This site asks a binder to hold a surface made largely of glycine-rich loops, where exposed backbone, a histidine and a tryptophan lie among charged side chains. The target is a BON domain-containing protein from a Verrucomicrobiales bacterium, and the binder is an 85-residue helical miniprotein. All structures and changes in binding here are computed, not measured.

Target: MKTSYIFLSFFIPVLLTSQAIAGPPGFGKGKGHGPMGGGDFRGVIHELFAAHEDFDRKVVLTENGYRATTTSAKPETAKLLQKHVSQMESRLDGGFGVRHWDPAFAELREHYDDIEVKLTNIKGGVAVTVTGKTPAAVKVAQNHAKIVSGFVERGHTEAQKEHARALK

Starting binder: MKPLSEMTEEELRELLWDVNDRLNELDIQEYALIRAVRASGLSEEEKARRIAEIKAPFKAEHAPVYRRMDEVKEAIREAEARRAA

Backbone model:
């Protein structure tokens, strides 16, 4: 499980947003992670949303994208965050196949080949570096970083919203 | 299944999630094939051609599911409007 988690994740934002729409109260309580993982995946996301105030997120915009850290001082919450990252691996390798209903994420998918993501487990959480290979991809990546900060700050309320594309 | 207009907001959001999961299954299949092409010894020109050949049928498979997603999204908006009235 360790080195295979190096695959390419837009970490918290992608998963929090997916589950916020599909994870109202009463969802995600299953332990069905074995074959398909749907129940445990939704359950982990629900727990992360309930704990959204426990996260400390720092974002630095760069010339070609952004860097971000998302951490928690609570060990159980930090480990839950890292478990969430491992559950997202296939979705991120699948062309950012998350939040298909959100225009900003549809735009992210359109630029999949022009966006590079490096994700690393760190003490207390995760770190991500995102690089756009074109000026358009940089704007799309930076818009994504902003949307994610909104999810951390406002939790379920922000995750129920659709978000505008970066490019007109 | 009953008409979308007769579903609760909770039922509609579960359906939206189910539609998203189906799209995700297609994405995983598509990008597994694309990843194999990228890892091959083919020229960059041949890789691009093979990737385009993979993407075209998957776009066709996504299309009806995206239409269903749009129907569910509209039904959610209508249910929210009924609740607010």
């Amino acid at each position: 499980m360790k080195t295979s988690y190096i695959f390419l994740s837009f970490f918290i934002p992608v998963l929090l947003t997916s589950q916020a729409i599909a994870g109202p109260p009463g969802f995600g309580k299953g332990k069905g992670h074995g074959p398909m993982g749907g129940g445990d995946f939704r359950g982990v996301i629900h727990e992360l949303f309930a704990a959204h105030e426990d996260f400390d997120r720092k974002v630095v915009l760069t010339e070609n994208g952004y860097r971000a850290t998302t951490t928690s001082a609570k060990p159980e919450t930090a480990k839950l965050l890292q478990k969430h990252v491992s559950q997202m691996e296939s979705r991120l390798d699948g062309g950012f196949g998350v939040r298909h209903w959100d225009p900003a994420f549809a735009e992210l998918r359109e630029h999949y080949d022009d966006i590079e993501v490096k994700l690393t487990n760190i003490k207390g959480g995760v770190a991500v570096t995102v690089t756009g290979k074109t000026p358009a991809a940089v704007k799309v990546a930076q818009n994504h970083a902003k949307i994610v900060s909104g999810f951390v700050e406002r939790g379920h309320t922000e995750a129920q919203k659709e978000h505008a594309r970066a490019l007109k | 299944m009953k008409p979308l207009s007769e579903m609760t907001e909770e039922e509609l959001r579960e359906l939206l999630w189910d539609v998203n999961d189906r799209l995700n299954e297609l994405d995983i299949q598509e990008y597994a094939l694309i990843r194999a092409v990228r890892a091959s010894g083919l020229s960059e020109e041949e890789k691009a051609r093979r990737i385009a050949e993979i993407k075209a049928p998957f776009k066709a498979e996504h299309a009806p599911v995206y239409r269903r997603m749009d129907e569910v999204k509209e039904a959610i908006r209508e249910a929210e409007a009924r609740r607010a009235a």

The binder's first helix makes most of the starting contacts, reaching from target Arg42 past His100 and Trp101 to Tyr112. Each mutant is built on, and compared with, the best design so far, called the reference.

N24A/L26I changes binder Asn24, which grazes target Arg91, Gly97 and His100, and Leu26, which has no lasting contact. Under these mutations, predicted binding is better, and the mutant becomes the reference. The pose shifts, but Ala24 grazes the same residues and Ile26 stays free, so the contacts leave the gain unexplained.

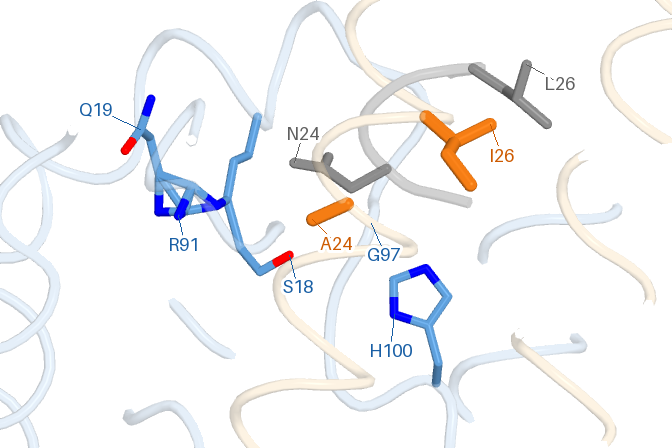
N24A/L26I near target Arg91, Gly97 and His100, with old side chains gray, new ones orange and target residues blue. Each close-up shows one of several predicted models, with close polar atoms joined by dashes; the description keeps to bonds found in a majority of the models.

A24N/K73A restores the asparagine and removes binder Lys73, which holds target Trp101 and forms a salt bridge with Glu162. My read of the prediction: probably a large loss in affinity. Asn24 hydrogen-bonds to target Gly97 and His100, but Ala73 only brushes Glu162. Losing the lysine's reach and charge may outweigh the new bonds.

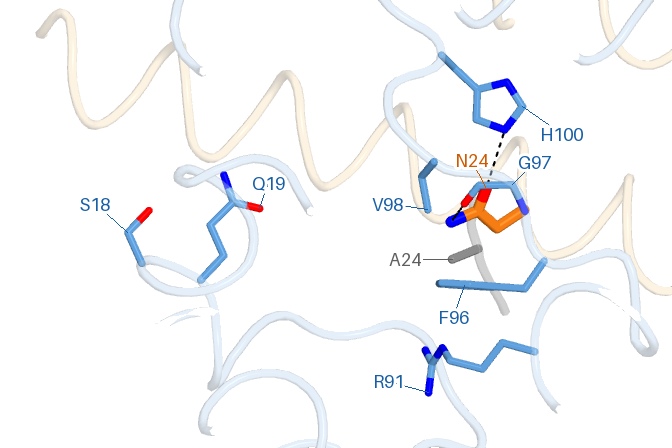
A24N with target Phe96, Gly97 and His100.

D18W/D21W/R35N replaces two binder aspartates paired with target Arg42, and an arginine bonded to the backbone of target Asp93. As modeled, this appears to impair binding severely. No reliable pose emerges, plausibly because bulky, neutral tryptophans cannot balance the arginine's charge.

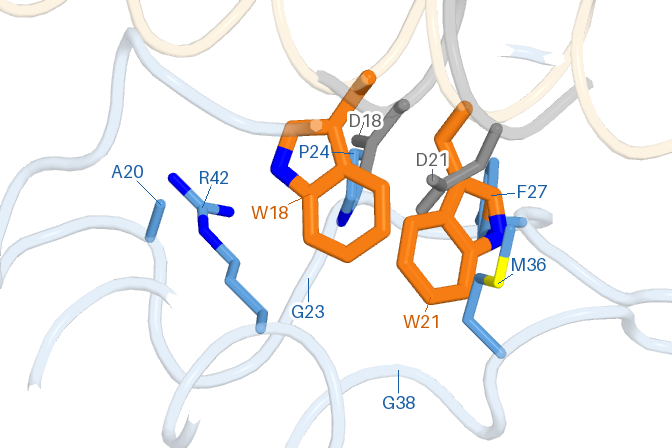
D18W and D21W with target Phe27, Met36 and Arg42.

R13M/L16F/R77Q alters binder Leu16, which rests on target Trp101, and two arginines that skim target Gln160 and Glu162. Given these mutations, the mutant is expected to fall far short of the reference. Its placement is uncertain, so crowding by phenylalanine cannot be separated from the loss of two charges.

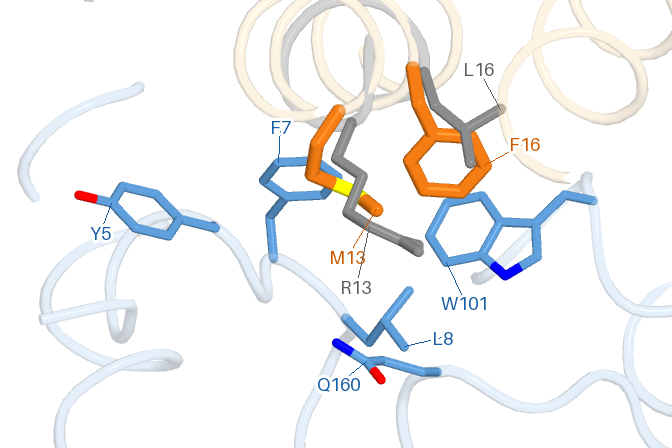
R13M/L16F laid onto the reference pose, with target Trp101 and Gln160.

D21H/E25K removes binder Asp21, a partner of target Arg42, and Glu25, which has no steady partner. Under this pair, predicted binding is much worse, with no dependable pose. Giving up two acids and adding a lysine probably suits this arginine-bearing patch poorly.

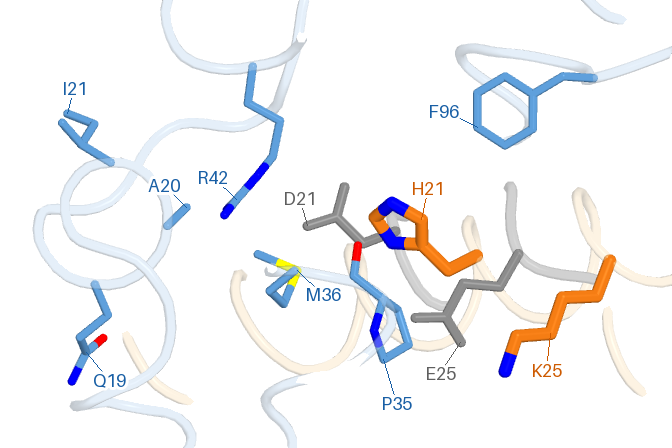
D21H/E25K with target Met36, Arg42 and Phe96.

N20F/I28M/Y31N changes three binder contacts: Asn20 bonds to target Arg99 and His100, Ile28 leans on Arg91, and Tyr31 covers Gly94, Gly95 and Tyr112. The model points to a probable steep drop in affinity. It cannot place the binder with confidence, perhaps because Phe20 lacks a hydrogen-bonding side chain and Asn31 a broad ring.

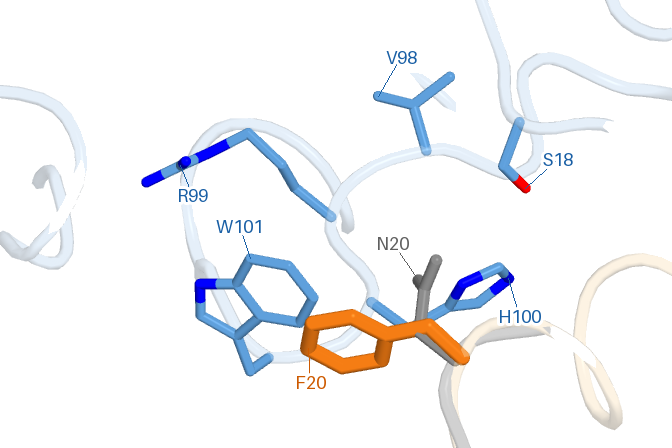
N20F laid onto the reference pose, with target Arg99, His100 and Trp101.

E14D/A24N/I28M shortens binder Glu14, paired with target Arg42, and replaces Ala24 and Ile28, both beside target Arg91. The modeled combination appears to weaken binding greatly. Asp14 loses the salt bridge, possibly for lack of reach, and Met28 only grazes Arg91. Asn24 bonds to target His100, while binder Asn20 loses its bond to that ring.

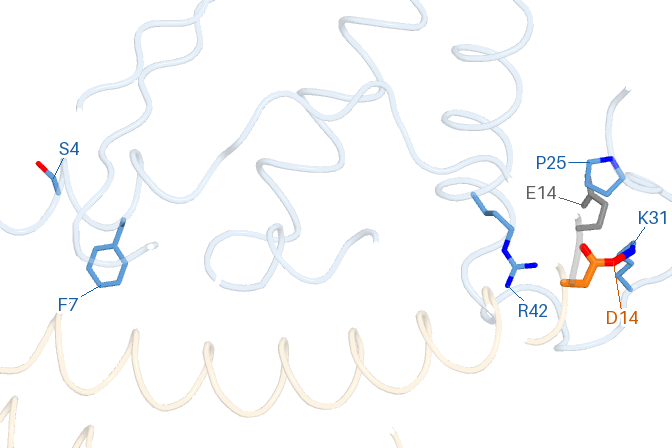
E14D with target Pro25 and Arg42.

L23Q/D27Y changes two binder neighbors of target His100: Leu23 lies against it and Asp27 hydrogen-bonds to it. This mutant is expected to trail the reference badly. Gln23 keeps contact and Tyr27 meets target Phe96, His100 and Arg109, but both Asp27's and Asn20's bonds to the histidine ring disappear. Added packing seems a poor substitute.

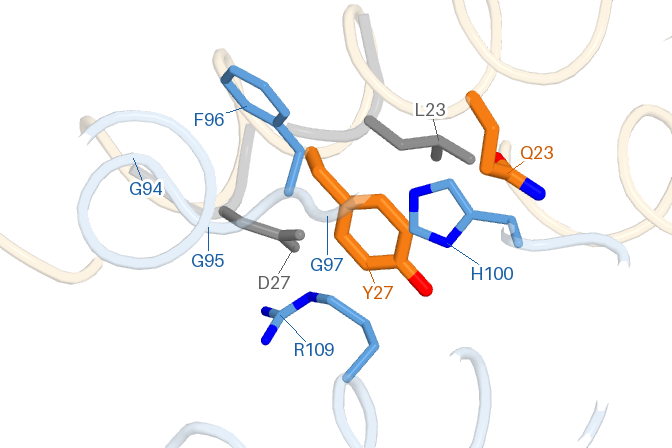
L23Q/D27Y with target Phe96, His100 and Arg109.

E10I/L16Q replaces binder Glu10, which is clear of the target, and Leu16, which sits on target Trp101. Under these mutations, binding is predicted to improve, and both are carried forward. In a shifted pose, Gln16 still meets Trp101 and Ile10 has no partner. The contacts do not reveal why this helps.

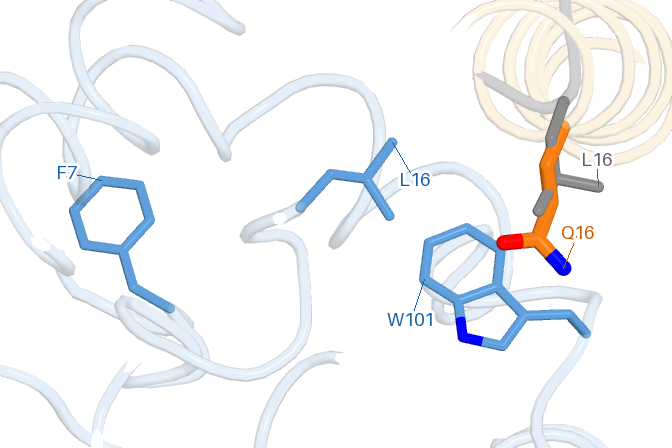
L16Q beside target Trp101.

E14N/I28R/Y66W changes binder Glu14, paired with target Arg42; Ile28, now against target Met36 and Ser90; and Tyr66, against target His100. My read of the model: probably a loss in affinity. Trp66 keeps its contact, but neutral Asn14 forms no salt bridge and Arg28 only skims the surface, either of which could account for it.

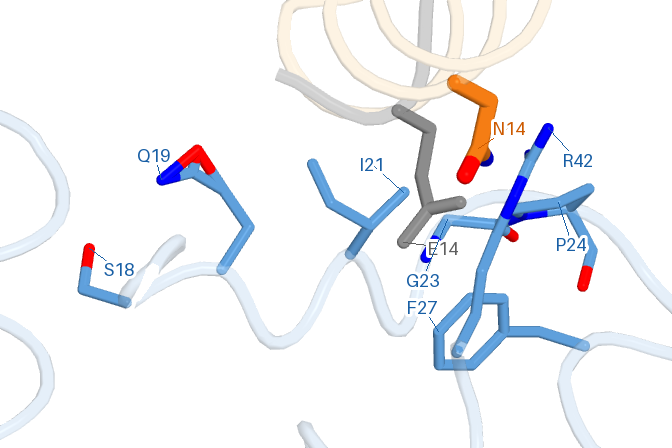
E14N with target Phe27 and Arg42.

Q16V/L23H/Y31G alters the binder residues lying on target Trp101, His100 and the Gly94/Gly95/Tyr112 patch, respectively. In the model, this appears to damage binding heavily. Val16 and His23 keep their partners, whereas Gly31 merely brushes target Asp93. Glycine leaves the patch bare and may also loosen the helix.

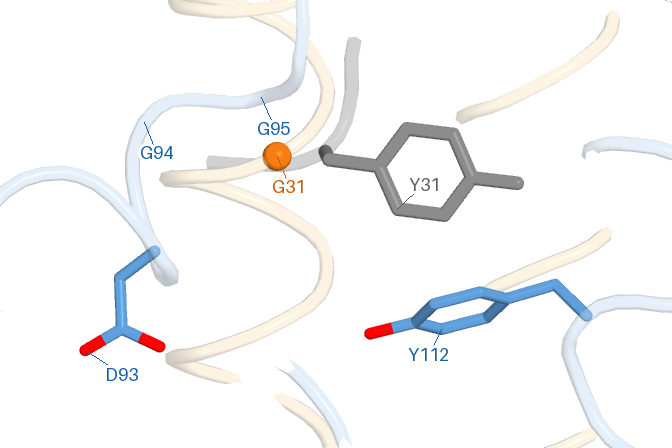
Y31G with target Asp93, Gly94, Gly95 and Tyr112.

R13L/R38N removes binder Arg13, now resting on target Gln160, and Arg38, paired with target Asp113. Given these mutations, the mutant is expected to bind far less well than the reference. Leu13 moves to target Gln19, Asn38 touches nothing steadily, and binder Gln16 and Trp17 leave target Trp101. The arginines may help keep the helix aligned.

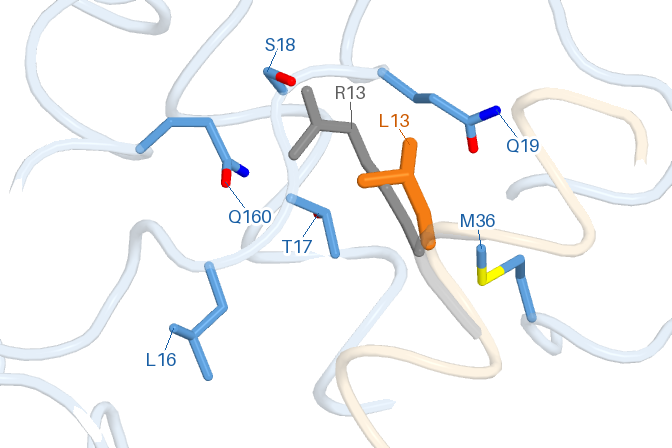
R13L with target Gln19 and Gln160, the old binder laid onto the new pose.

R13L/Y31R replaces the same arginine by target Gln160, along with binder Tyr31 on the glycine patch. Under this pair, predicted binding is much worse. Arg31 keeps the tyrosine's contacts and adds a salt bridge to target Asp113, while Leu13 leaves Gln160. Suspicion falls on R13L, shared with the previous mutant, though it is never tested alone.

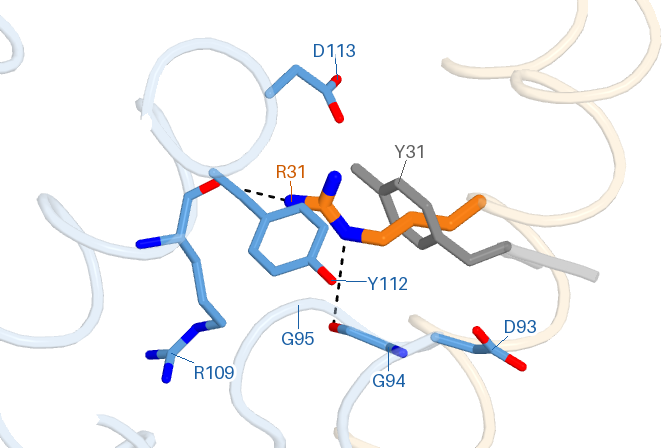
Y31R with target Gly94, Gly95, Tyr112 and Asp113.

E14D/Y31G trims the binder's Glu14, paired with target Arg42, and Tyr31, spread over target Gly94, Gly95 and Tyr112. The prediction reads as a probable large fall in affinity. Asp14 only grazes Arg42 and Gly31 loses contact, so two separate anchors seem to give way together.

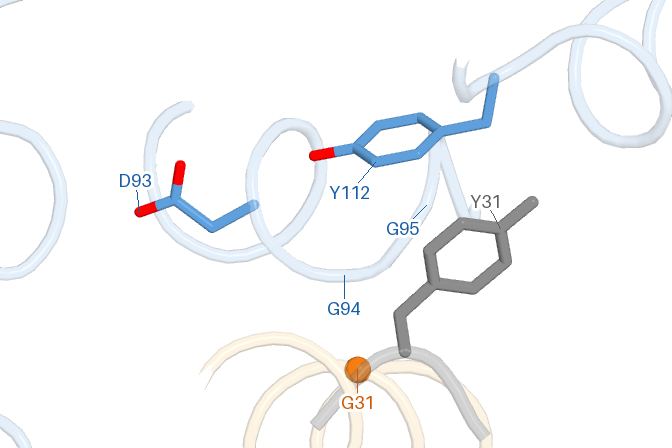
Y31G with target Gly94, Gly95 and Tyr112.

M1E/N20S/L33V changes binder Met1 and Leu33, both away from the interface, and Asn20, which bonds to target Arg99 and His100 and touches Trp101. The modeled change appears to enhance binding, making this the reference. Ser20 gives up Arg99 but keeps the other contacts and adds a bond from its own backbone to His100. A smaller residue may let the helix sit closer, although Glu1 and Val33 could contribute without touching the target.

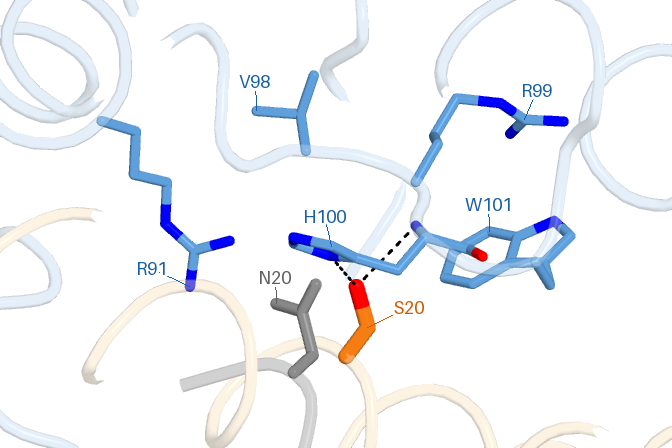
N20S with target Arg99, His100 and Trp101.

L23F/V33I/R77Q changes binder Leu23, against target His100; Val33, which has no partner; and Arg77, which grazes target Glu162. This mutant is expected to fall well below the reference. Phe23 touches target His100 and Arg109, Ile33 and Gln77 have no steady contacts, and binder Asp27 loses its bond to His100. The larger ring may disturb the fit around the histidine.

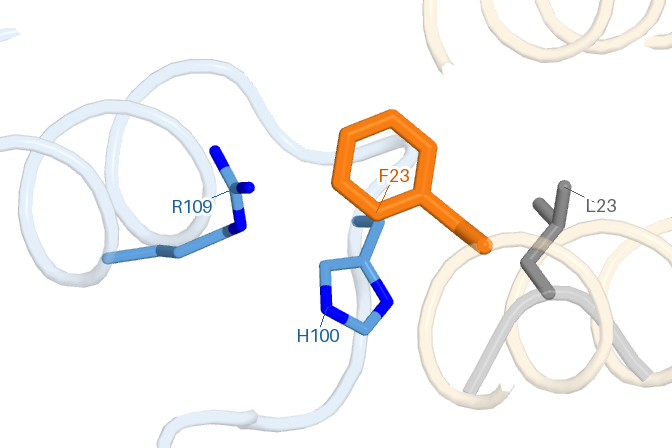
L23F with target His100 and Arg109.

The best design carries M1E/E10I/L16Q/N20S/N24A/L26I/L33V. It is predicted to bind far better than the start, with a confidently modeled interface.

Final binder: EKPLSEMTEIELRELQWDVSDRLAEIDIQEYAVIRAVRASGLSEEEKARRIAEIKAPFKAEHAPVYRRMDEVKEAIREAEARRAA

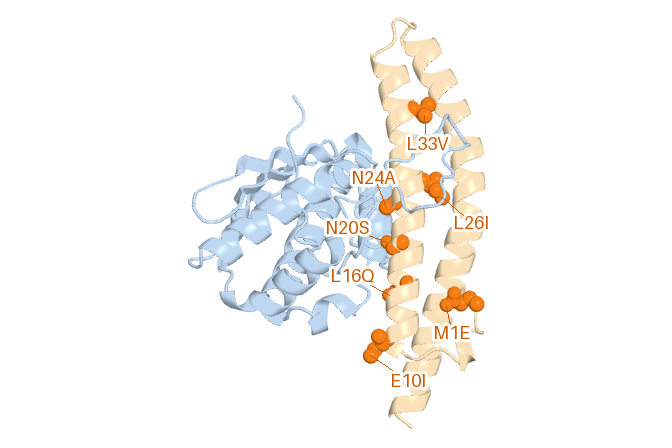
The final complex, with the target pale blue, the binder pale orange and side chains that differ from the start as orange spheres.

The predictions favor a binder built around target His100 and Trp101, though no mutation was tested alone. That pair is best served by a small hydrogen-bonding residue at binder position 20, Asp27 bonded to the histidine, and packing from Gln16, Trp17, Leu23, Tyr66 and Met69. Binder Lys73 links Trp101 to target Glu162, and alanine is sufficient at position 24.

Target Arg42 favors the binder's acids, Glu14, Asp18 and Asp21, with glutamate's full length at 14. The glycine patch favors the broad ring of binder Tyr31, beside Ile28 on target Ser90. Binder arginines at 13, 35 and 38 meet target Gln160, Asp93 and Asp113. The modeled results argue against removing these charges, stripping position 31, or putting aromatic rings at 20, 23 or 27, even where a substitution offers new contacts.